The target is the archaeal signal recognition particle 19 kDa protein, an RNA-binding component of the machinery that directs new proteins to the membrane. The site spans part of its sheet and the neighbouring loops and helices, where exposed aromatic side chains lie among charged ones. The binder is an 84-residue minibinder. All structures and binding outcomes described here are computed predictions, not measurements.

Target sequence: MKQPGKRVIWPANLDSTKSREEGRKLAKGLAVQAPRLEEINEAATRLSLEAEVAAGKSRPRSWWEKGGYVILPKNDARTTMLRSLASEIKKIRAAKSSQEKTRK

Starting design: GSYDADMTTYEAKDANGNITFRVFVLKDGDISYPDKNGTGFGVDADEPLDDDDRRLLRRLLRRAKRSPADFSDVIALVEAYLAR

Folding the sequences together gives this model.
């Protein structure tokens, strides 16, 4: 049984408001506007990926991680994983909108 | 387990001691570095590089070579990536 390595995913990697030079790795149409670490973590959970979130004080040497990052297993190519995360975040956002609408 | 054990951090500081630049290197040889807003970029050792990756790695290489801090490990790694 093999254990996949780990990779760092930054919110900018799938953020439609960021340029490629700012770290976006997906085409804008596939990306998500200003994704939050919470959304990336939830998306990873829905994809059955064990995520480690590095936001706040869990790592004292990370003095500037207001944006933070997520560590995910390398189960797929980076762009495939980013596309899947972006798609799941869109579903999460759509589901929240539908749930609020049905709550009258 | 600690994910700090899987990641090495390299830092540059300005004359006042402020951290101006960081690079994360993972056990696999993956490189990740934060941008100016706390988000960042990464490349994976086991994946091919595209033009965006190469452009960002060249930028990283230039910053690492210009730094007074010792980025020799990062420089060697990035040069190996760009030679692929």
């Amino acid at each position: 049984m093999k254990q996949p390595g780990k990779r760092v995913i930054w919110p900018a990697n799938l953020d439609s408001t960021k340029s490629r030079e700012e770290g976006r790795k997906l085409a804008k149409g596939l990306a998500v506007q200003a994704p939050r670490l919470e959304e990336i973590n939830e998306a990873a959970t829905r994809l059955s990926l064990e995520a480690e979130v590095a936001a706040g004080k869990s790592r004292p040497r990370s003095w500037w991680e207001k944006g933070g990052y997520v560590i995910l297993p390398k189960n797929d190519a980076r762009t495939t994983m980013l596309r899947s995360l972006a798609s799941e975040i869109k579903k999460i956002r759509a589901a929240k909108s539908s749930q609020e609408k049905t709550r009258k | 387990g600690s994910y700090d054990a899987d990641m090495t951090t390299y830092e540059a500081k300005d004359a006042n001691g402020n951290i101006t630049f960081r690079v994360f290197v993972l056990k696999d040889g993956d490189i990740s570095y934060p941008d100016k807003n706390g988000t960042g970029f990464g490349v994976d050792a086991d994946e091919p590089l595209d033009d965006d990756d190469r452009r960002l790695l060249r930028r990283l290489l230039r910053r690492a070579k210009r730094s007074p801090a010792d980025f020799s490990d990062v420089i060697a790694l990035v040069e190996a990536y760009l030679a692929r």

Each mutant is built from and compared with the current lead, which at first is the starting design.

Y3R replaces a binder loop tyrosine that rests against the target's Glu52. Predicted binding is unchanged. The arginine forms a salt bridge with Glu52, but bridges to the target's Arg7 and Arg20 disappear elsewhere, which may offset it.

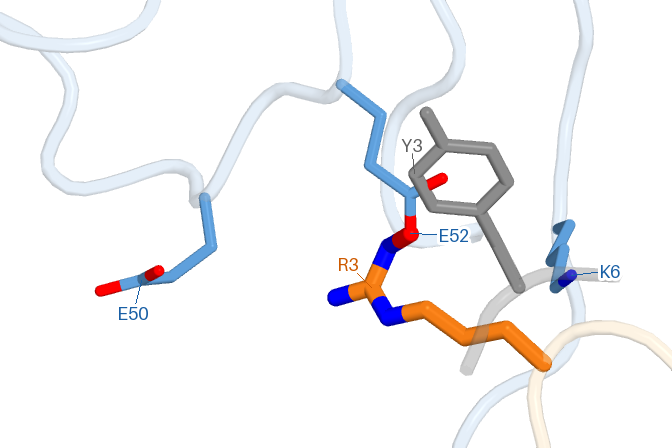
Y3R near target Lys6, Glu50 and Glu52, with the old binder overlaid on the new pose, the old side chain gray, the new one orange and target residues blue. Here and below, any dashes link polar atoms that lie close in one sampled model; a bond that most other predictions lack is treated as absent in the text.

D4N removes the charge from the next loop residue, an aspartate with no lasting target contact. The modelled interface is about as good as before. Asparagine finds no steady partner either, so this position probably contributes little.

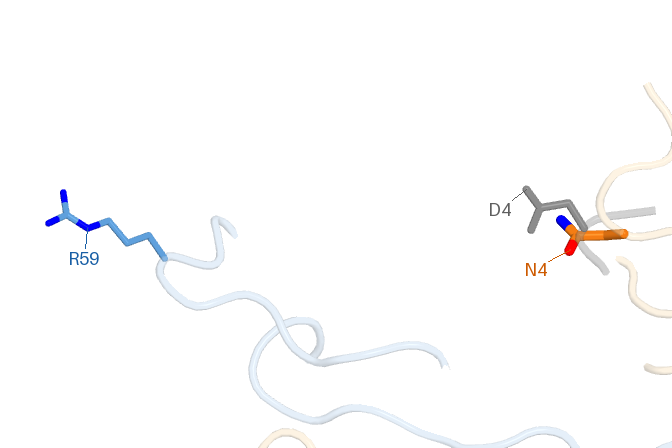
D4N with target Arg59.

Y3W puts a larger ring in place of the tyrosine lying on the target's Glu52. There is no predicted gain or loss. Tryptophan settles on the target's Ile71 instead, apparently exchanging one peripheral contact for another of similar value.

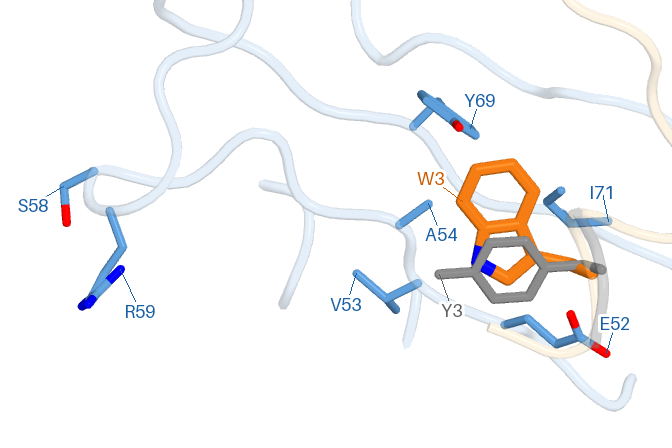
Y3W with surrounding target residues, including Glu52, Tyr69 and Ile71.

R22W alters the binder's second strand, where arginine lies against the target's Trp64. Predicted binding holds level. The tryptophan only grazes the target's Arg59 and Trp63, so the added aromatic surface seems to go largely unused.

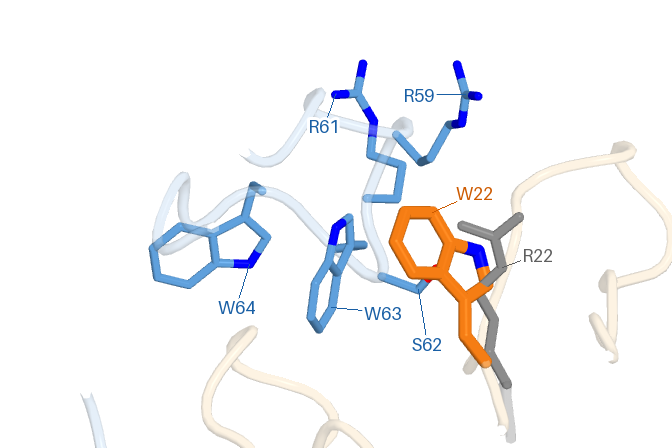
R22W with target Arg59, Trp63, Trp64 and their neighbours.

E47L replaces a binder loop glutamate that forms a salt bridge with the target's Arg7, contacts Ala77 and Arg78, and hydrogen bonds to the Arg78 backbone. The substitution is predicted to weaken binding. The mutant cannot be placed on the target with confidence, so its contacts are unknown. Leucine cannot hydrogen bond through its side chain and probably suits this polar patch poorly.

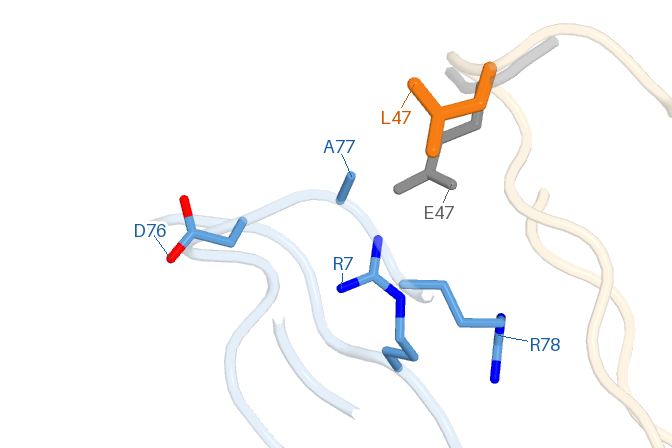
E47L with target Arg7, Asp76, Ala77 and Arg78.

Y33M and L56K come together. The binder's Tyr33, in the third strand, only brushes the target's Trp10, while Leu56, in the first helix, leans on the target's Glu21. Predicted binding is unchanged. Methionine stays marginal, and lysine adds hydrogen bonds to the target backbone at Arg20 and Glu21. Those bonds bring no net benefit in this pairing.

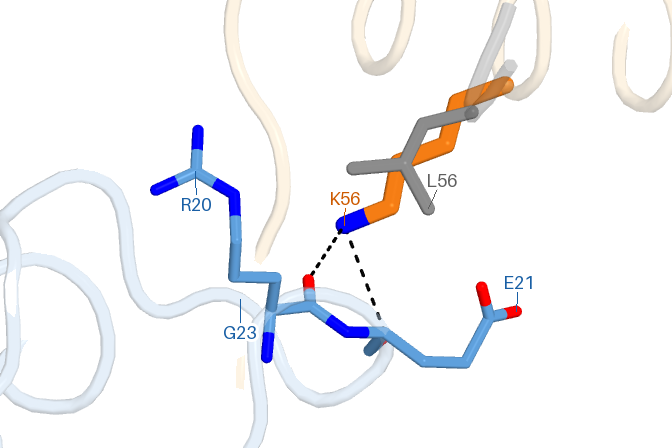
L56K with target Arg20, Glu21 and Gly23.

G40A adds a methyl group in the binder's fourth strand, where glycine makes a backbone hydrogen bond to the target's Asn13. The modelled interface neither improves nor deteriorates. Alanine keeps that bond and touches the target's Trp10, suggesting there is room for a methyl but little reward.

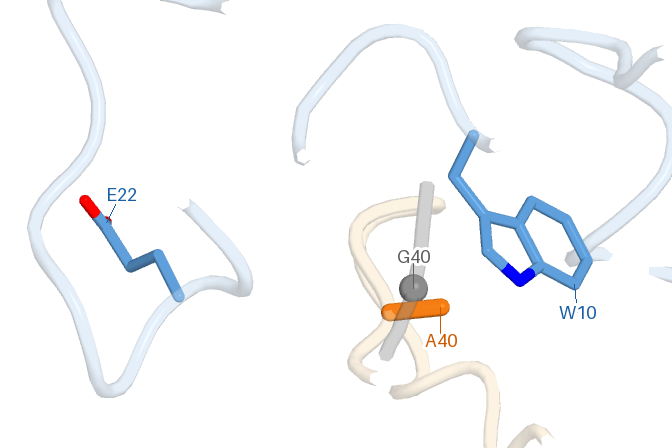
G40A with target Trp10 and Glu22.

Y33K and E47Q change both the binder tyrosine that skims the target's Trp10 and the glutamate that engages its Arg7, Ala77 and Arg78. Predicted binding stays about the same. Lysine also just skims Trp10, and glutamine retains only the Ala77 contact. Set beside E47L, this suggests that polarity matters more than charge at position 47, although Y33K could mask a cost.

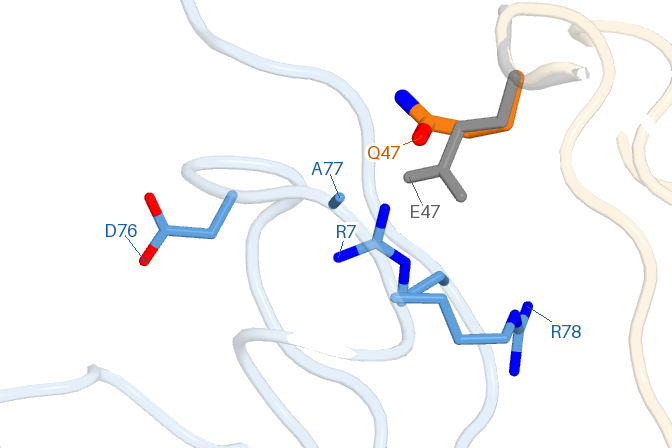
E47Q with target Arg7, Asp76, Ala77 and Arg78.

I19T replaces a binder loop isoleucine in faint contact with the target's Trp63. No change in binding is predicted. Threonine sits against the target's Trp64 and makes a backbone hydrogen bond to Ser62, contacts that seem to add little at this edge.

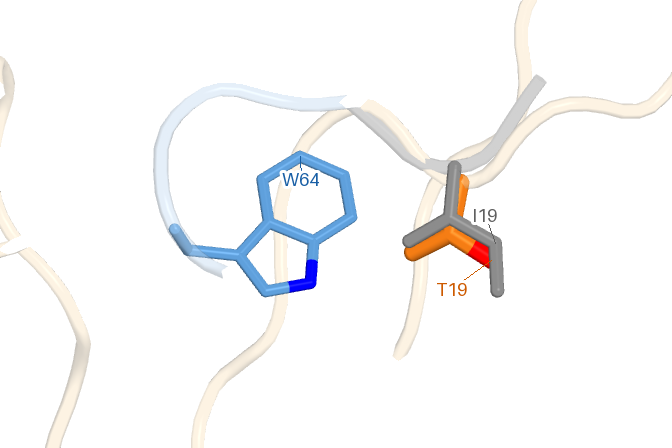
I19T with target Trp64, the old binder overlaid on the new pose.

F24L shrinks a phenylalanine in the binder's second strand that packs against the target's Trp10 and Tyr69. Predicted binding is reduced. Leucine still reaches both rings, but the binder's Pro34 loses the target's Trp64, and its Asp50 loses a salt bridge to Lys25. A broad, flat ring probably fills the space between the two aromatics better.

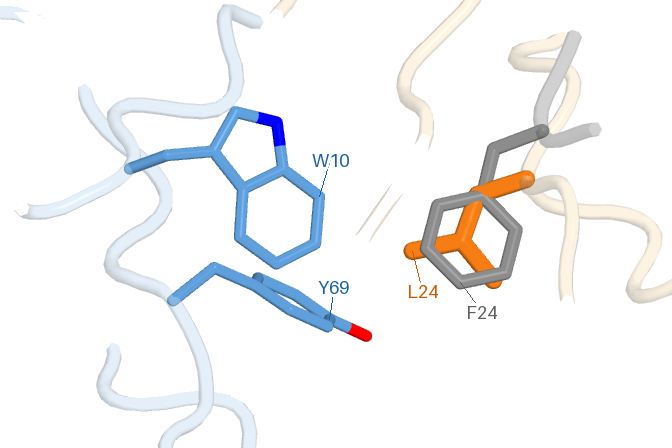
F24L with target Trp10 and Tyr69.

S32A and G42S act on the binder's third and fourth strands. Ser32 contacts the target's Val8 and hydrogen bonds to Trp10, while Gly42 hardly reaches the target's Arg78. The modelled interface improves, and this mutant becomes the current lead. Ala32 packs on Val8 and Trp10, Ser42 takes over the hydrogen bonding to Trp10, and the binder's Phe41 gains a backbone hydrogen bond to that residue too. The pair may divide nonpolar and polar roles more effectively, but neither substitution can be credited alone.

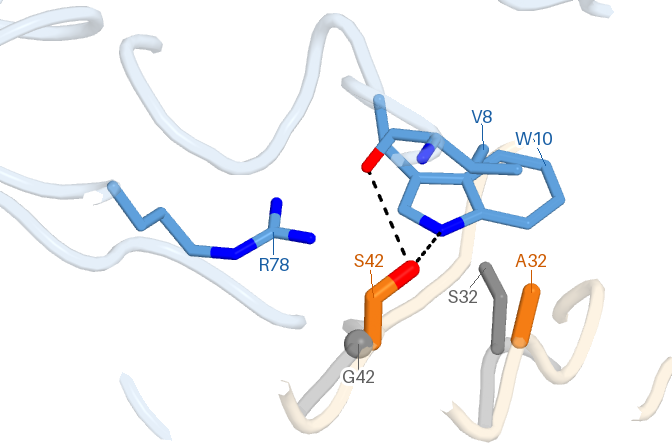
S32A and G42S with target Val8, Trp10 and Arg78.

S42T adds a methyl to the binder serine that now hydrogen bonds to the target's Trp10. The result is a predicted loss. Threonine packs on the target's Val8 and Trp10 and hydrogen bonds to Lys25 and Arg78, but the bond to Trp10 goes, as does the salt bridge from binder Asp50 to Lys25. Extra bulk probably disturbs a close fit, despite the new contacts.

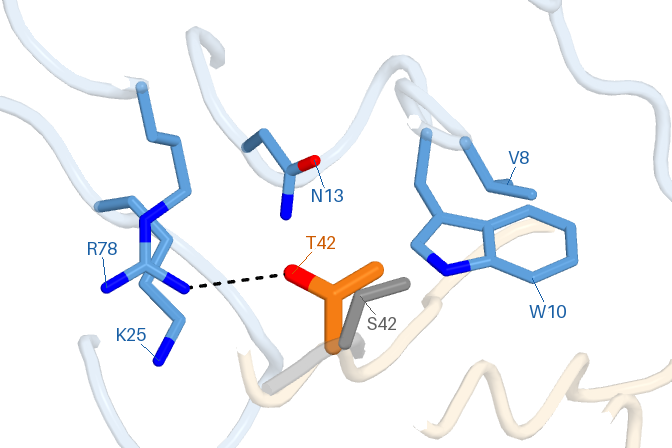
S42T with target Val8, Trp10, Asn13, Lys25 and Arg78.

S42R puts a long, charged side chain in place of the same serine and its hydrogen bond to the target's Trp10. Predicted binding is sharply reduced. Arginine lies against Val8 and Trp10 without that bond, the binder shifts, and its Asp28 and Asp30 lose their salt bridges to the target's Lys74. Size is again the likely problem, perhaps worsened by positive charge near the target's arginines.

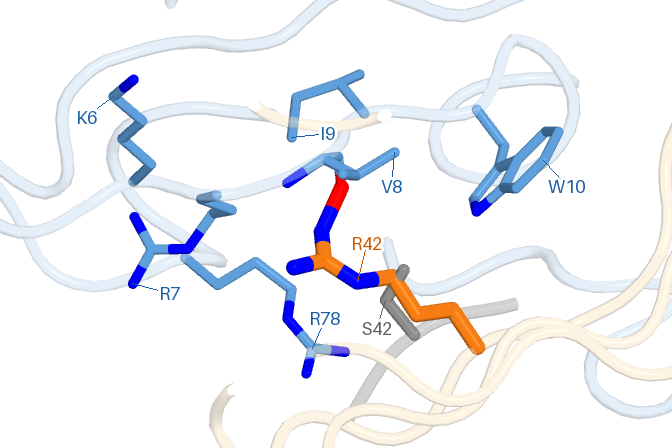
S42R with target Lys6 through Trp10 and Arg78.

F21Y and D46N alter a binder strand phenylalanine that grazes the target's Trp63 and a loop aspartate that forms a salt bridge with its Lys74. Predicted binding is unchanged. Tyrosine makes no stable contact, and asparagine keeps only slight contact with Lys74. This bridge appears dispensable, perhaps because other binder aspartates lie near that lysine.

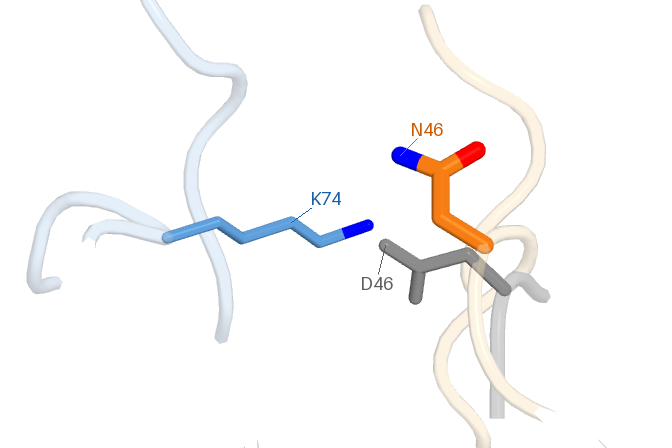
D46N with target Lys74.

L56Q replaces the binder's helix leucine, which in the current lead only brushes the target's Arg20 and Glu21. It is predicted to strengthen binding and is carried forward with S32A and G42S. Glutamine hydrogen bonds to the Glu21 backbone, and the binder's Phe41 settles against target Glu21, Glu22 and Gly23. A neutral amide plausibly suits this polar surface. Lysine made similar bonds without a gain, though in an earlier design and alongside Y33M, so the bond alone may not explain the result.

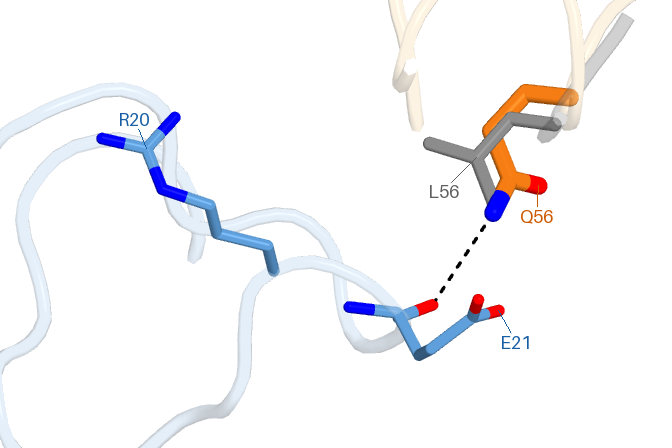
L56Q with target Arg20 and Glu21.

G40T introduces a branched side chain where the binder's glycine now lightly touches the target's Trp10, Asn13 and Gly23. The modelled interface deteriorates markedly. Threonine packs on Trp10 and makes a backbone hydrogen bond with the target's Glu22, while the binder's Thr39 and Phe41 lose packing contacts. Since alanine was tolerated in the starting design, threonine probably exceeds the space available.

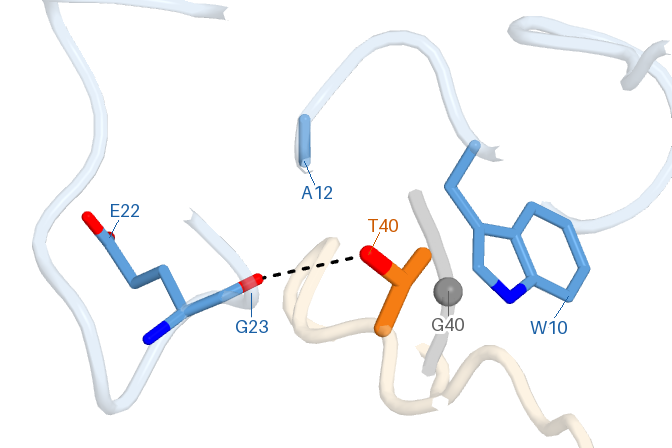
G40T with target Trp10, Ala12, Glu22 and Gly23.

P34Q replaces a proline in the binder's third strand that rests on the target's Trp10 and Trp64. Predicted binding is improved, making this mutant the current lead. Glutamine packs on Trp10 and Trp63, and the binder's Phe24 regains contact with Trp10. Backbone hydrogen bonds form from binder Ile19 to Trp63 and from binder Gly40 to Asn13. Removing proline may let the sheet seat better. The Phe41 packing on Glu21 and Glu22 is lost here too, so its loss is unlikely to explain the G40T result by itself.

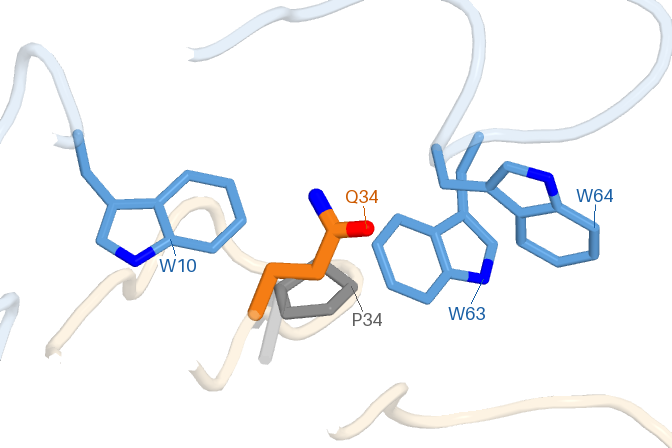
P34Q with target Trp10, Trp63 and Trp64.

The best design carries S32A, P34Q, G42S and L56Q. Its interface is modelled with confidence, and its predicted binding is greatly improved over the starting design.

Final design: GSYDADMTTYEAKDANGNITFRVFVLKDGDIAYQDKNGTGFSVDADEPLDDDDRRQLRRLLRRAKRSPADFSDVIALVEAYLAR

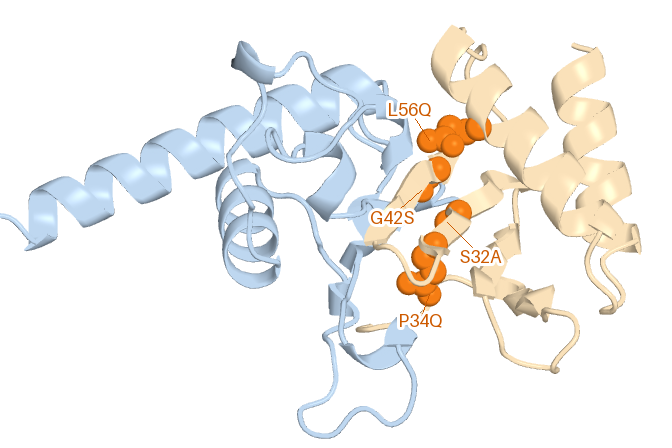
The final complex, with the target pale blue, the binder pale orange and the side chains that differ from the start as orange spheres.

The predictions favor a binder whose sheet fits closely around the target's Trp10 and neighbouring Val8, Tyr69, Trp63 and Trp64. On the binder, that means an aromatic ring at 24, glutamine over proline at 34, and alanine at 32 paired with a small hydrogen-bonding serine at 42. Position 40 is best kept to glycine or, judging from the starting design, alanine.

Around this core, the predictions favor polar side chains: glutamine at binder position 56 for the target backbone at Arg20 and Glu21, and glutamate or possibly glutamine at 47 near the target's Arg7 and Arg78. Binder carboxylates pair with the target's Arg7, Arg20, Lys25 and Lys74, though not every bridge appears necessary. The substitutions tried at binder positions 3, 4, 19, 21, 22 and 33 make little predicted difference. The choices to avoid are leucine at 24 or 47, threonine at 40, and side chains larger than serine at 42.